Mutating a helical minibinder against a Peniophora inhibitor I9 domain

A binder at this site has to cover exposed nonpolar side chains on a set of strands and a neighbouring loop, while also accommodating the acids, hydroxyls and backbone groups around them. Burying the nonpolar surface pays, but a polar group stripped of water needs a new partner. The target is an inhibitor I9 domain-containing protein from an unclassified Peniophora, and the binder is a 79-residue miniprotein that meets it with helices 2 and 3. Every structure and effect here is computed, and no binding has been measured.

Target sequence: MTQKYIVVFNKTTSAEDIEKEIAAVEAAGGEVYQKYTTSLKGFAATIPDSHLQELKNLQGDGGKIQHIEADGEVHTQ

Starting binder: QRERLARLSAEEAIELRRREFESWVEESLAELRELMEKAKTNPQMAASVRTLWRLFQKLYIIYQKEVEEEIEELEAMQQ

A model of the two together, with the target as the first chain:
Amino acid sequence: MTQKYIVVFNKTTSAEDIEKEIAAVEAAGGEVYQKYTTSLKGFAATIPDSHLQELKNLQGDGGKIQHIEADGEVHTQ
Amino acid sequence: QRERLARLSAEEAIELRRREFESWVEESLAELRELMEKAKTNPQMAASVRTLWRLFQKLYIIYQKEVEEEIEELEAMQQ
């Protein structure tokens, strides 16, 4: 199952690292549909549930990802 | 002498952290403004811009608090 997310990286994350994560999302079967390339460094994408856990592992102290937010309504039915 | 050098170092660290936060805010708002203009002609993009705006508000509070705490620690070191 895939859902829409916005992923924001730490201010110090390089553009190369961000493109690497974009490629990983697409390789996992997701689709990046927006890129944010200035100070709000990140992307909006459909992300498979299996890959979302890998992105969450990059969150936290010392990780490259600052925040992951669902982009849209969660389907409850 | 040593006390003066330590105080100057803390003052430099405080100024750097303040400048970094201010730059991040200014650049983030500029990017959001550009995205809001694009969203006027693209409804799918409008939803994502609203989500990104919400993220910015959360990050602003988090980063502002981190900067304030670091400044307080640096000022306490000057005691």

All mutations are in the binder. Each mutant is made from, and compared with, the best design so far, which I call the parent.

1. We begin with leucine 32 to methionine, in helix 2, where the leucine rests against target Leu40. Under this mutation, the predicted interface becomes neither stronger nor weaker, so the parent stays. Methionine reaches Leu40 too, although binder Leu55 loses touch with target Ile6. Either nonpolar side chain seems able to cover this spot.

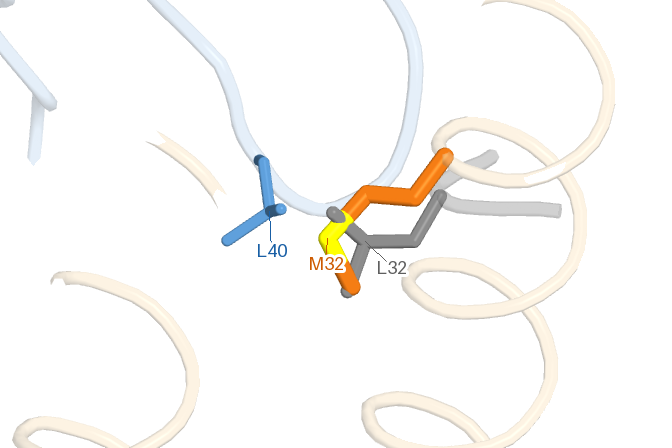
Leucine 32 to methionine beside target Leu40, with the old side chain gray, the new one orange and the target blue. In every panel, a dashed line is a polar contact in that particular model; the discussion ignores those that don't recur across predictions.

2. Next is phenylalanine 56 to methionine, in helix 3, where the ring only grazes target Leu40. Probably the mutant binds just as tightly as the parent, and it is not kept. Methionine finds no lasting partner, while binder Thr51 picks up a hydrogen bond to the backbone of target Gly72. The ring's marginal contact apparently matters little here.

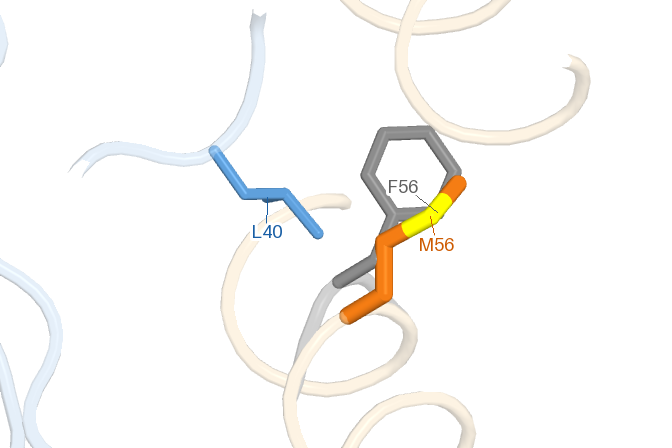
Phenylalanine 56 to methionine, with target Leu40.

3. Isoleucine 62 to glutamine replaces a helix 3 residue that brushes target Gln66. The model says this leaves the interface intact, and the parent stands. The new amide hydrogen-bonds to Gln66, but such a bond may only repay the cost of giving up water.

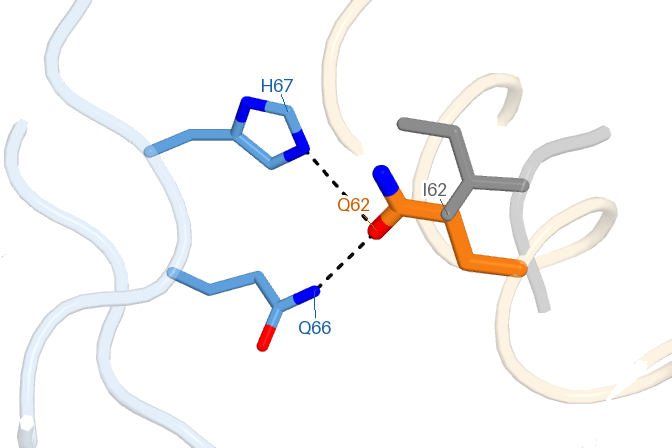
Isoleucine 62 to glutamine, near target Gln66 and His67.

4. This mutant combines leucine 32 to serine, leucine 55 to arginine and leucine 59 to valine. In the parent, Leu32 meets target Leu40, Leu55 lies over target Ile6, Val8, His67 and Glu69, and Leu59 touches target Val8 and Gln66. The combination is predicted to reduce affinity greatly and is dropped. No reliable binding mode emerges. Shortening two leucines while putting a charge on the nonpolar strand surface plausibly spoils the packing, though the effects cannot be separated.

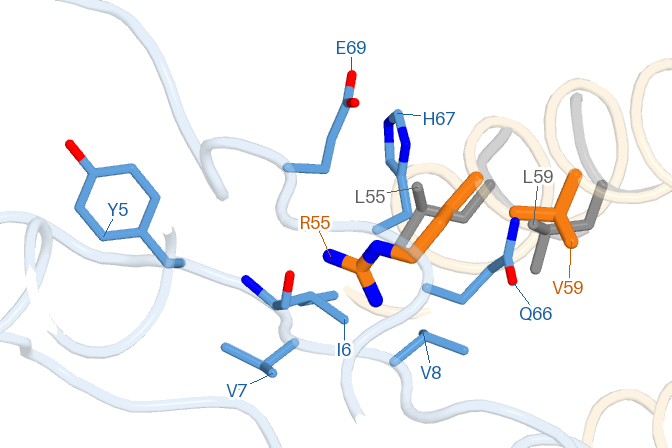
Leucine 55 to arginine and leucine 59 to valine, laid onto the parent's pose near target Ile6, Val8, Gln66, His67 and Glu69.

5. Glutamine 44 to methionine alters a helix 3 residue with no persistent target contact. The modelled interaction is undisturbed, and the parent remains. Methionine does not engage the target either, so its nonpolar surface presumably buries nothing useful.

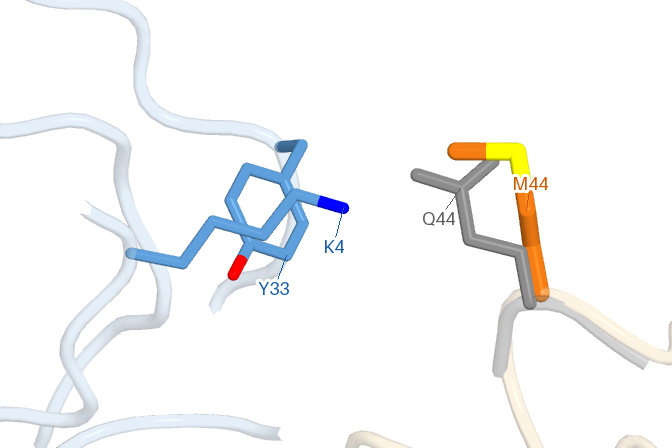
Glutamine 44 to methionine, with target Lys4 and Tyr33.

6. Here we have serine 28 to isoleucine, methionine 45 to serine and arginine 54 to histidine. Ser28 sits against target Leu40, while Met45 and Arg54 lightly touch target Gln34 and Glu69, respectively. Predicted association is disfavored relative to the parent, which we keep. The mutant's placement is uncertain. Isoleucine might crowd the Leu40 loop, or losing arginine might weaken the attraction to Glu69, but neither is tested alone.

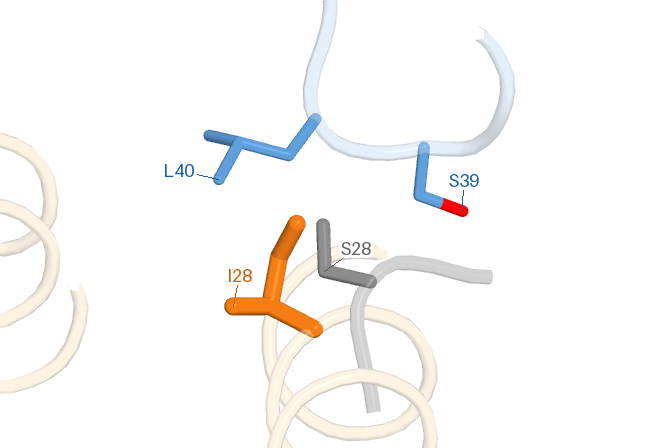
Serine 28 to isoleucine, beside target Ser39 and Leu40.

7. Serine 48 to tyrosine, in helix 3, changes a residue that hydrogen-bonds to target Asp71. The computed interface comes out about as strong as before, so serine stays. Tyrosine gives up that bond and leans on target Gln34 and Tyr36, and the binder shifts. Its Glu31 trades a hydrogen bond with target Thr38 for bonds to Ser39, while its Ser28 leaves target Leu40 and its Thr51 leaves target Glu69. Gains and losses appear to cancel.

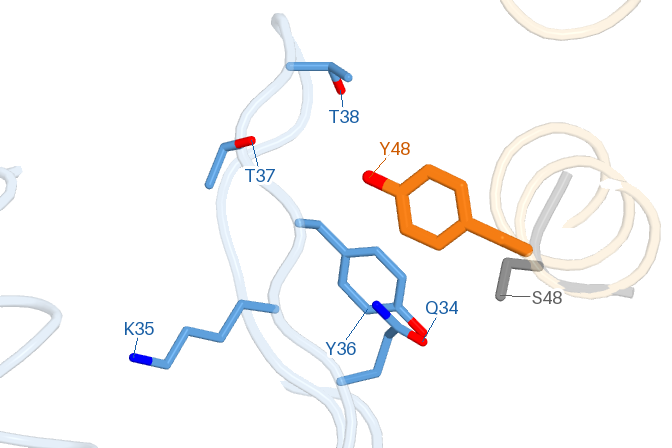
Serine 48 to tyrosine, with the parent laid onto the new pose near target Gln34, Tyr36 and Thr38.

8. Threonine 51 to histidine comes a turn further along helix 3. The threonine nestles among target Ile6, Glu69 and Asp71 and hydrogen-bonds to Asp71. Probably this leaves the binder holding the target less tightly, and the mutant is set aside. Its docking cannot be trusted, but I suspect that an imidazole is too large to reproduce the close fit of threonine's methyl and hydroxyl.

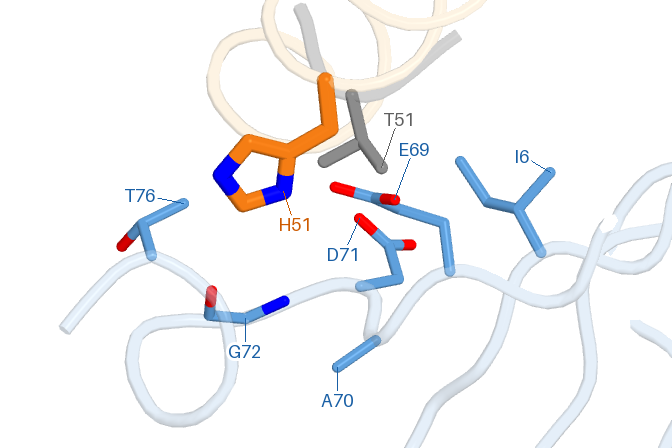
Threonine 51 to histidine, among target Ile6, Glu69 and Asp71.

9. Leucine 52 to serine shortens a helix 3 side chain that contacts target Ile6, Tyr36 and Leu40. The model says the interface holds its strength, and the parent is retained. Serine touches Tyr36 and hydrogen-bonds to it. Binder Glu31 gains a bond to the target Ser39 backbone and binder Leu35 reaches target Gln34, while binder Ser48, Thr51 and Leu55 lose contact with target Asp71, Glu69 and His67, respectively. The new interactions may offset the lost packing.

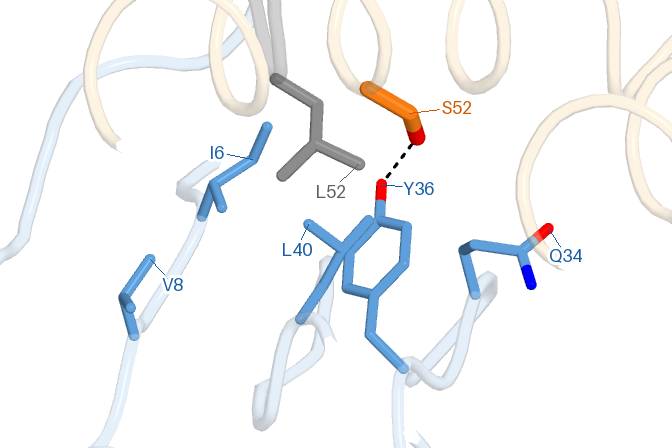
Leucine 52 to serine, facing target Ile6, Tyr36 and Leu40.

10. Serine 48 to threonine adds a methyl group to the residue that bonds to target Asp71. This is predicted to enhance affinity, and the mutant becomes the parent. Threonine keeps the hydrogen bond and also fits against target Ile6, Tyr33, Gln34 and Asp71. The likely gain is that the methyl fills spare room without costing the hydroxyl its partner.

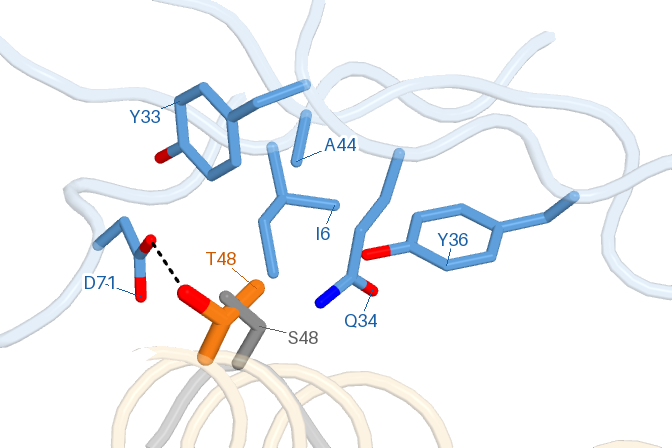
Serine 48 to threonine, among target Ile6, Tyr33, Gln34 and Asp71.

11. Glutamine 44 to arginine puts a charge where the parent has no stable contact. The predicted interaction is essentially unchanged, so glutamine stays. Arginine lies near the like-charged target Lys4, but both are flexible, and water may screen the repulsion.

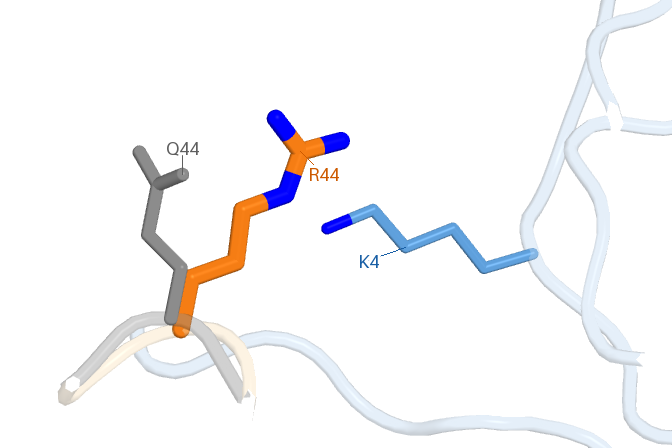
Glutamine 44 to arginine, near target Lys4.

12. This mutant carries tryptophan 24 to phenylalanine, glutamate 31 to glutamine and glutamate 68 to arginine. In the current parent, Trp24 of helix 2 touches target Ser39 and bonds to its backbone. Glu31 lies against target Tyr36 and Thr38, bonding to Thr38 and the Thr37 backbone, and Glu68 has no regular partner. Predicted association is favored over the parent, and all three mutations go forward. Phe24 meets target Leu40 and bonds to Ser39 through its own backbone. Gln31 bonds to Thr38 and the backbone of Ser39 and Leu40, and touches Leu40, while Arg68 stays clear. Binder Ser28 replaces Glu27 as a partner of Ser39, and binder Phe56 settles against Leu40. A closer grip on this loop may explain the gain, but this mutant alone cannot assign credit.

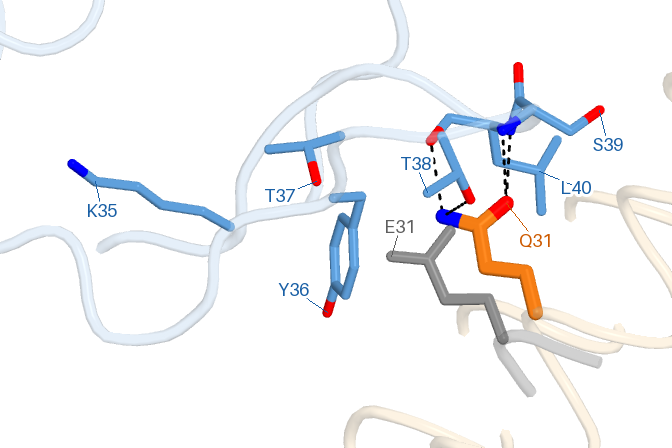
Glutamate 31 to glutamine, along the target stretch from Tyr36 to Leu40.

13. Now come phenylalanine 24 to glutamate, glutamine 31 to valine and tyrosine 63 to phenylalanine. Phe24 and Gln31 hold the target's Leu40 loop as just described, and Tyr63, in helix 3, rests on target Gln66. Under these mutations the predicted interface becomes much weaker, and the parent stays. There is no dependable model of the complex. Valine cannot make the amide's hydrogen bonds and glutamate is poor cover for Leu40, so either could contribute, as could the missing tyrosine hydroxyl.

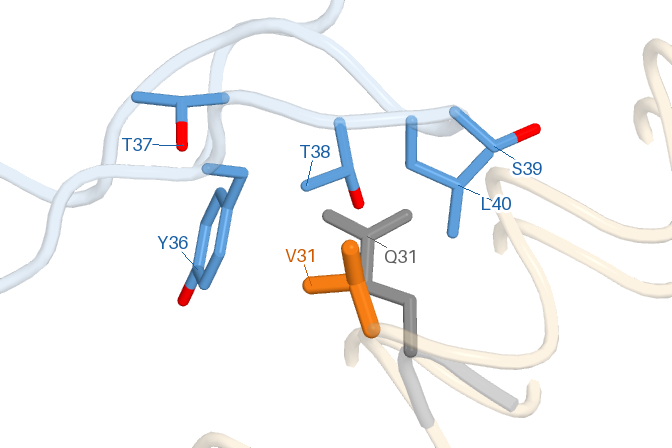
Glutamine 31 to valine, laid onto the parent's pose beside target Thr38, Ser39 and Leu40.

14. Leucine 35 to phenylalanine is joined by threonine 48 to lysine and lysine 58 to histidine. Leu35, in helix 2, contacts target Tyr36; Thr48 fits against target Ile6 and Gln34 and bonds to Asp71; and Lys58, in helix 3, forms a salt bridge with target Glu69. The mutant probably binds far less tightly and is discarded. The model cannot place it with assurance. Two larger side chains may crowd the same region, and a mostly neutral histidine is unlikely to preserve the salt bridge, but no single cause is isolated.

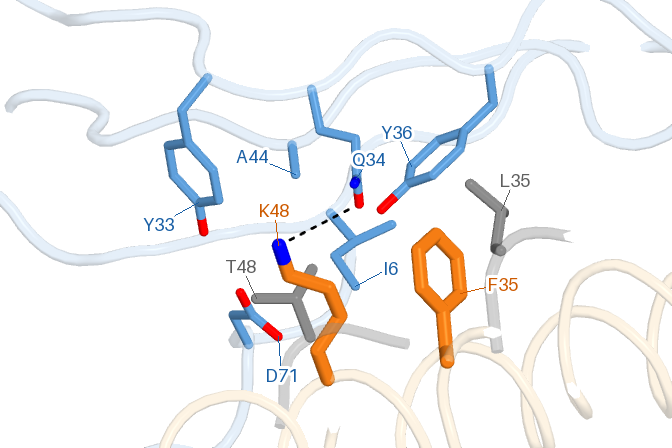
Threonine 48 to lysine and leucine 35 to phenylalanine, near target Ile6, Gln34, Tyr36 and Asp71.

15. Glutamate 66 to glutamine removes a charge from a helix 3 position that makes no consistent target contact. The model says the interface is unaffected, and we keep the parent. The glutamine is also out of reach, which presumably makes the charge unimportant.

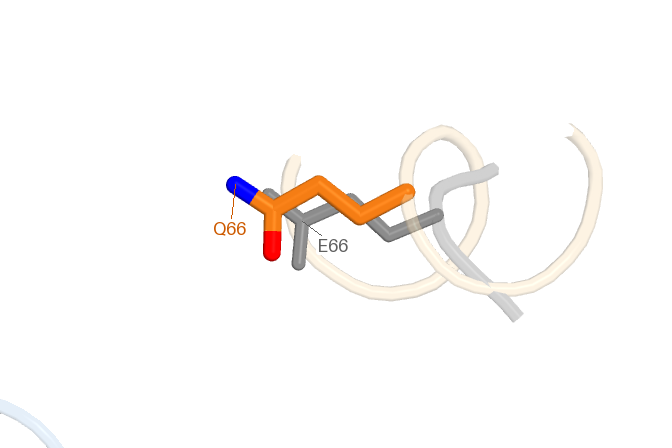
Glutamate 66 to glutamine, with no target residue close enough to draw.

16. Threonine 48 to isoleucine exchanges the hydroxyl that bonds to target Asp71 for an ethyl group, next to target Ile6 and Gln34. This is predicted to reduce affinity sharply, so threonine stays. No credible complex results. Isoleucine would probably press nonpolar bulk against the carboxylate with no bond in return. Tyrosine also gives up that bond in mutant 7, but finds other contacts in a shifted pose, which isoleucine may be unable to do.

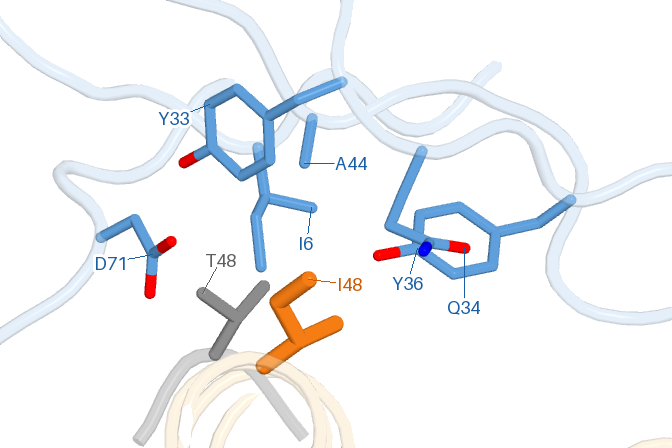
Threonine 48 to isoleucine, among target Ile6, Gln34 and Asp71.

17. Glutamine 31 to glutamate restores the original residue in place of the amide that bonds to target Thr38 and the Ser39 and Leu40 backbone. With this reversal the modelled interaction is undermined, and glutamine is kept. Glutamate still bonds to Thr38, but turns to Tyr36 and the backbone of Thr37 and Thr38. Binder Phe24 and Ser28 lose their bonds to Ser39, although Phe24 now touches it and binder Glu27 bonds to it. This supports a role for Gln31 in mutant 12, perhaps because an amide both donates and accepts hydrogen bonds and is cheaper to bury than a carboxylate.

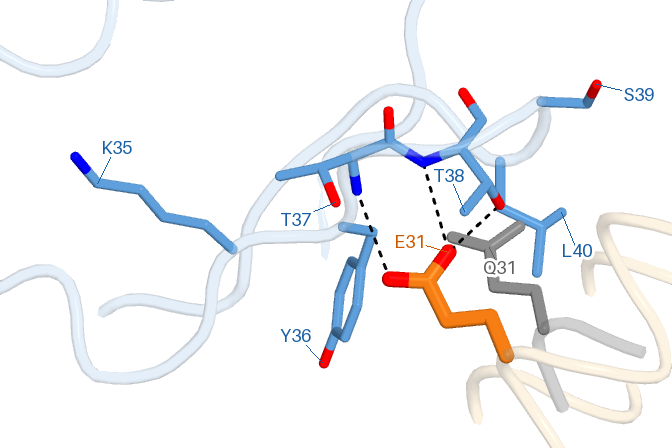
Glutamine 31 to glutamate, with target Tyr36, Thr37, Thr38, Ser39 and Leu40.

18. This mutant has phenylalanine 24 to leucine, leucine 52 to aspartate and tyrosine 63 to arginine. Phe24 engages target Ser39 and Leu40, Leu52 covers target Ile6, Tyr36 and Leu40, and Tyr63 meets target Gln66. Predicted association is strongly disfavored, and the parent stands. The binding geometry is left unresolved. Since neutral serine is tolerated at 52, I suspect the buried charge more than the loss of leucine, although replacing the two aromatic rings may matter too.

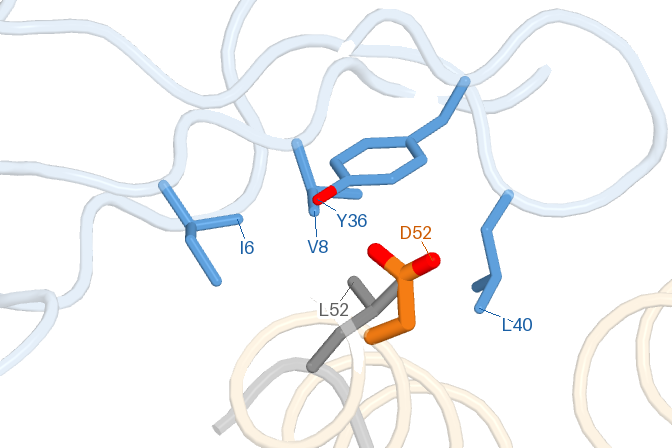
Leucine 52 to aspartate, laid onto the parent's pose by target Ile6, Val8, Tyr36 and Leu40.

19. Leucine 55 to isoleucine moves the branch point of the side chain lying over target Ile6, Val8, His67 and Glu69. Under this mutation the predicted interface becomes stronger, and the mutant is adopted. Isoleucine touches the same residues, so the contacts do not explain the gain; its shape may simply fit the strands more closely.

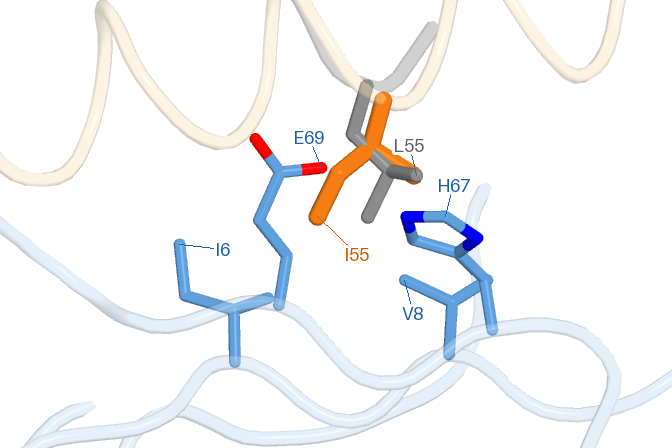
Leucine 55 to isoleucine, over target Ile6, Val8, His67 and Glu69.

Mutant 19 is the best design overall, with a confidently modelled interface and a predicted affinity well above that of the starting binder. It carries tryptophan 24 to phenylalanine, glutamate 31 to glutamine, serine 48 to threonine, leucine 55 to isoleucine and glutamate 68 to arginine.

Final binder: QRERLARLSAEEAIELRRREFESFVEESLAQLRELMEKAKTNPQMAATVRTLWRIFQKLYIIYQKEVREEIEELEAMQQ

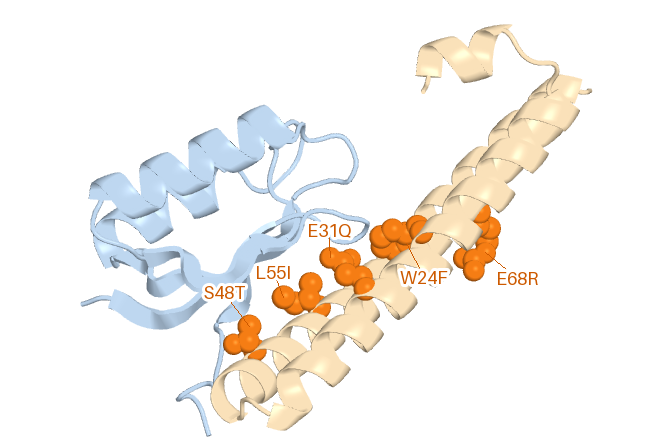
The final complex, with the target pale blue, the binder pale orange and the side chains that differ from the start as orange spheres.

For this target, the predictions favor nonpolar cover with closely fitted polar groups around it. On the strands, binder position 55 does best with isoleucine over target Ile6 and Val8, flanked by Leu52 and Leu59, although 52 tolerates serine. Target Asp71 is best served by small hydroxyl-bearing side chains, with threonine at both 48 and 51. In the final model, binder Arg54 and Lys58 form salt bridges with target Glu69, and binder Tyr63 rests on target Lys11 and Gln66, though none is tested alone.

At the target loop from Thr38 to Leu40, the predictions favor a neutral amide at binder position 31. Binder Ser28 bonds to target Ser39, binder Phe24, Leu32 and Phe56 surround target Leu40, and binder Leu35 covers target Tyr36. The substitutions tried singly at 32, 44, 56, 62 and 66 make little predicted difference. The models argue against isoleucine at 48, histidine at 51 and glutamate at 31. Less certainly, because the evidence comes from combined mutations, they also argue against a charge at 24, 48, 52 or 55.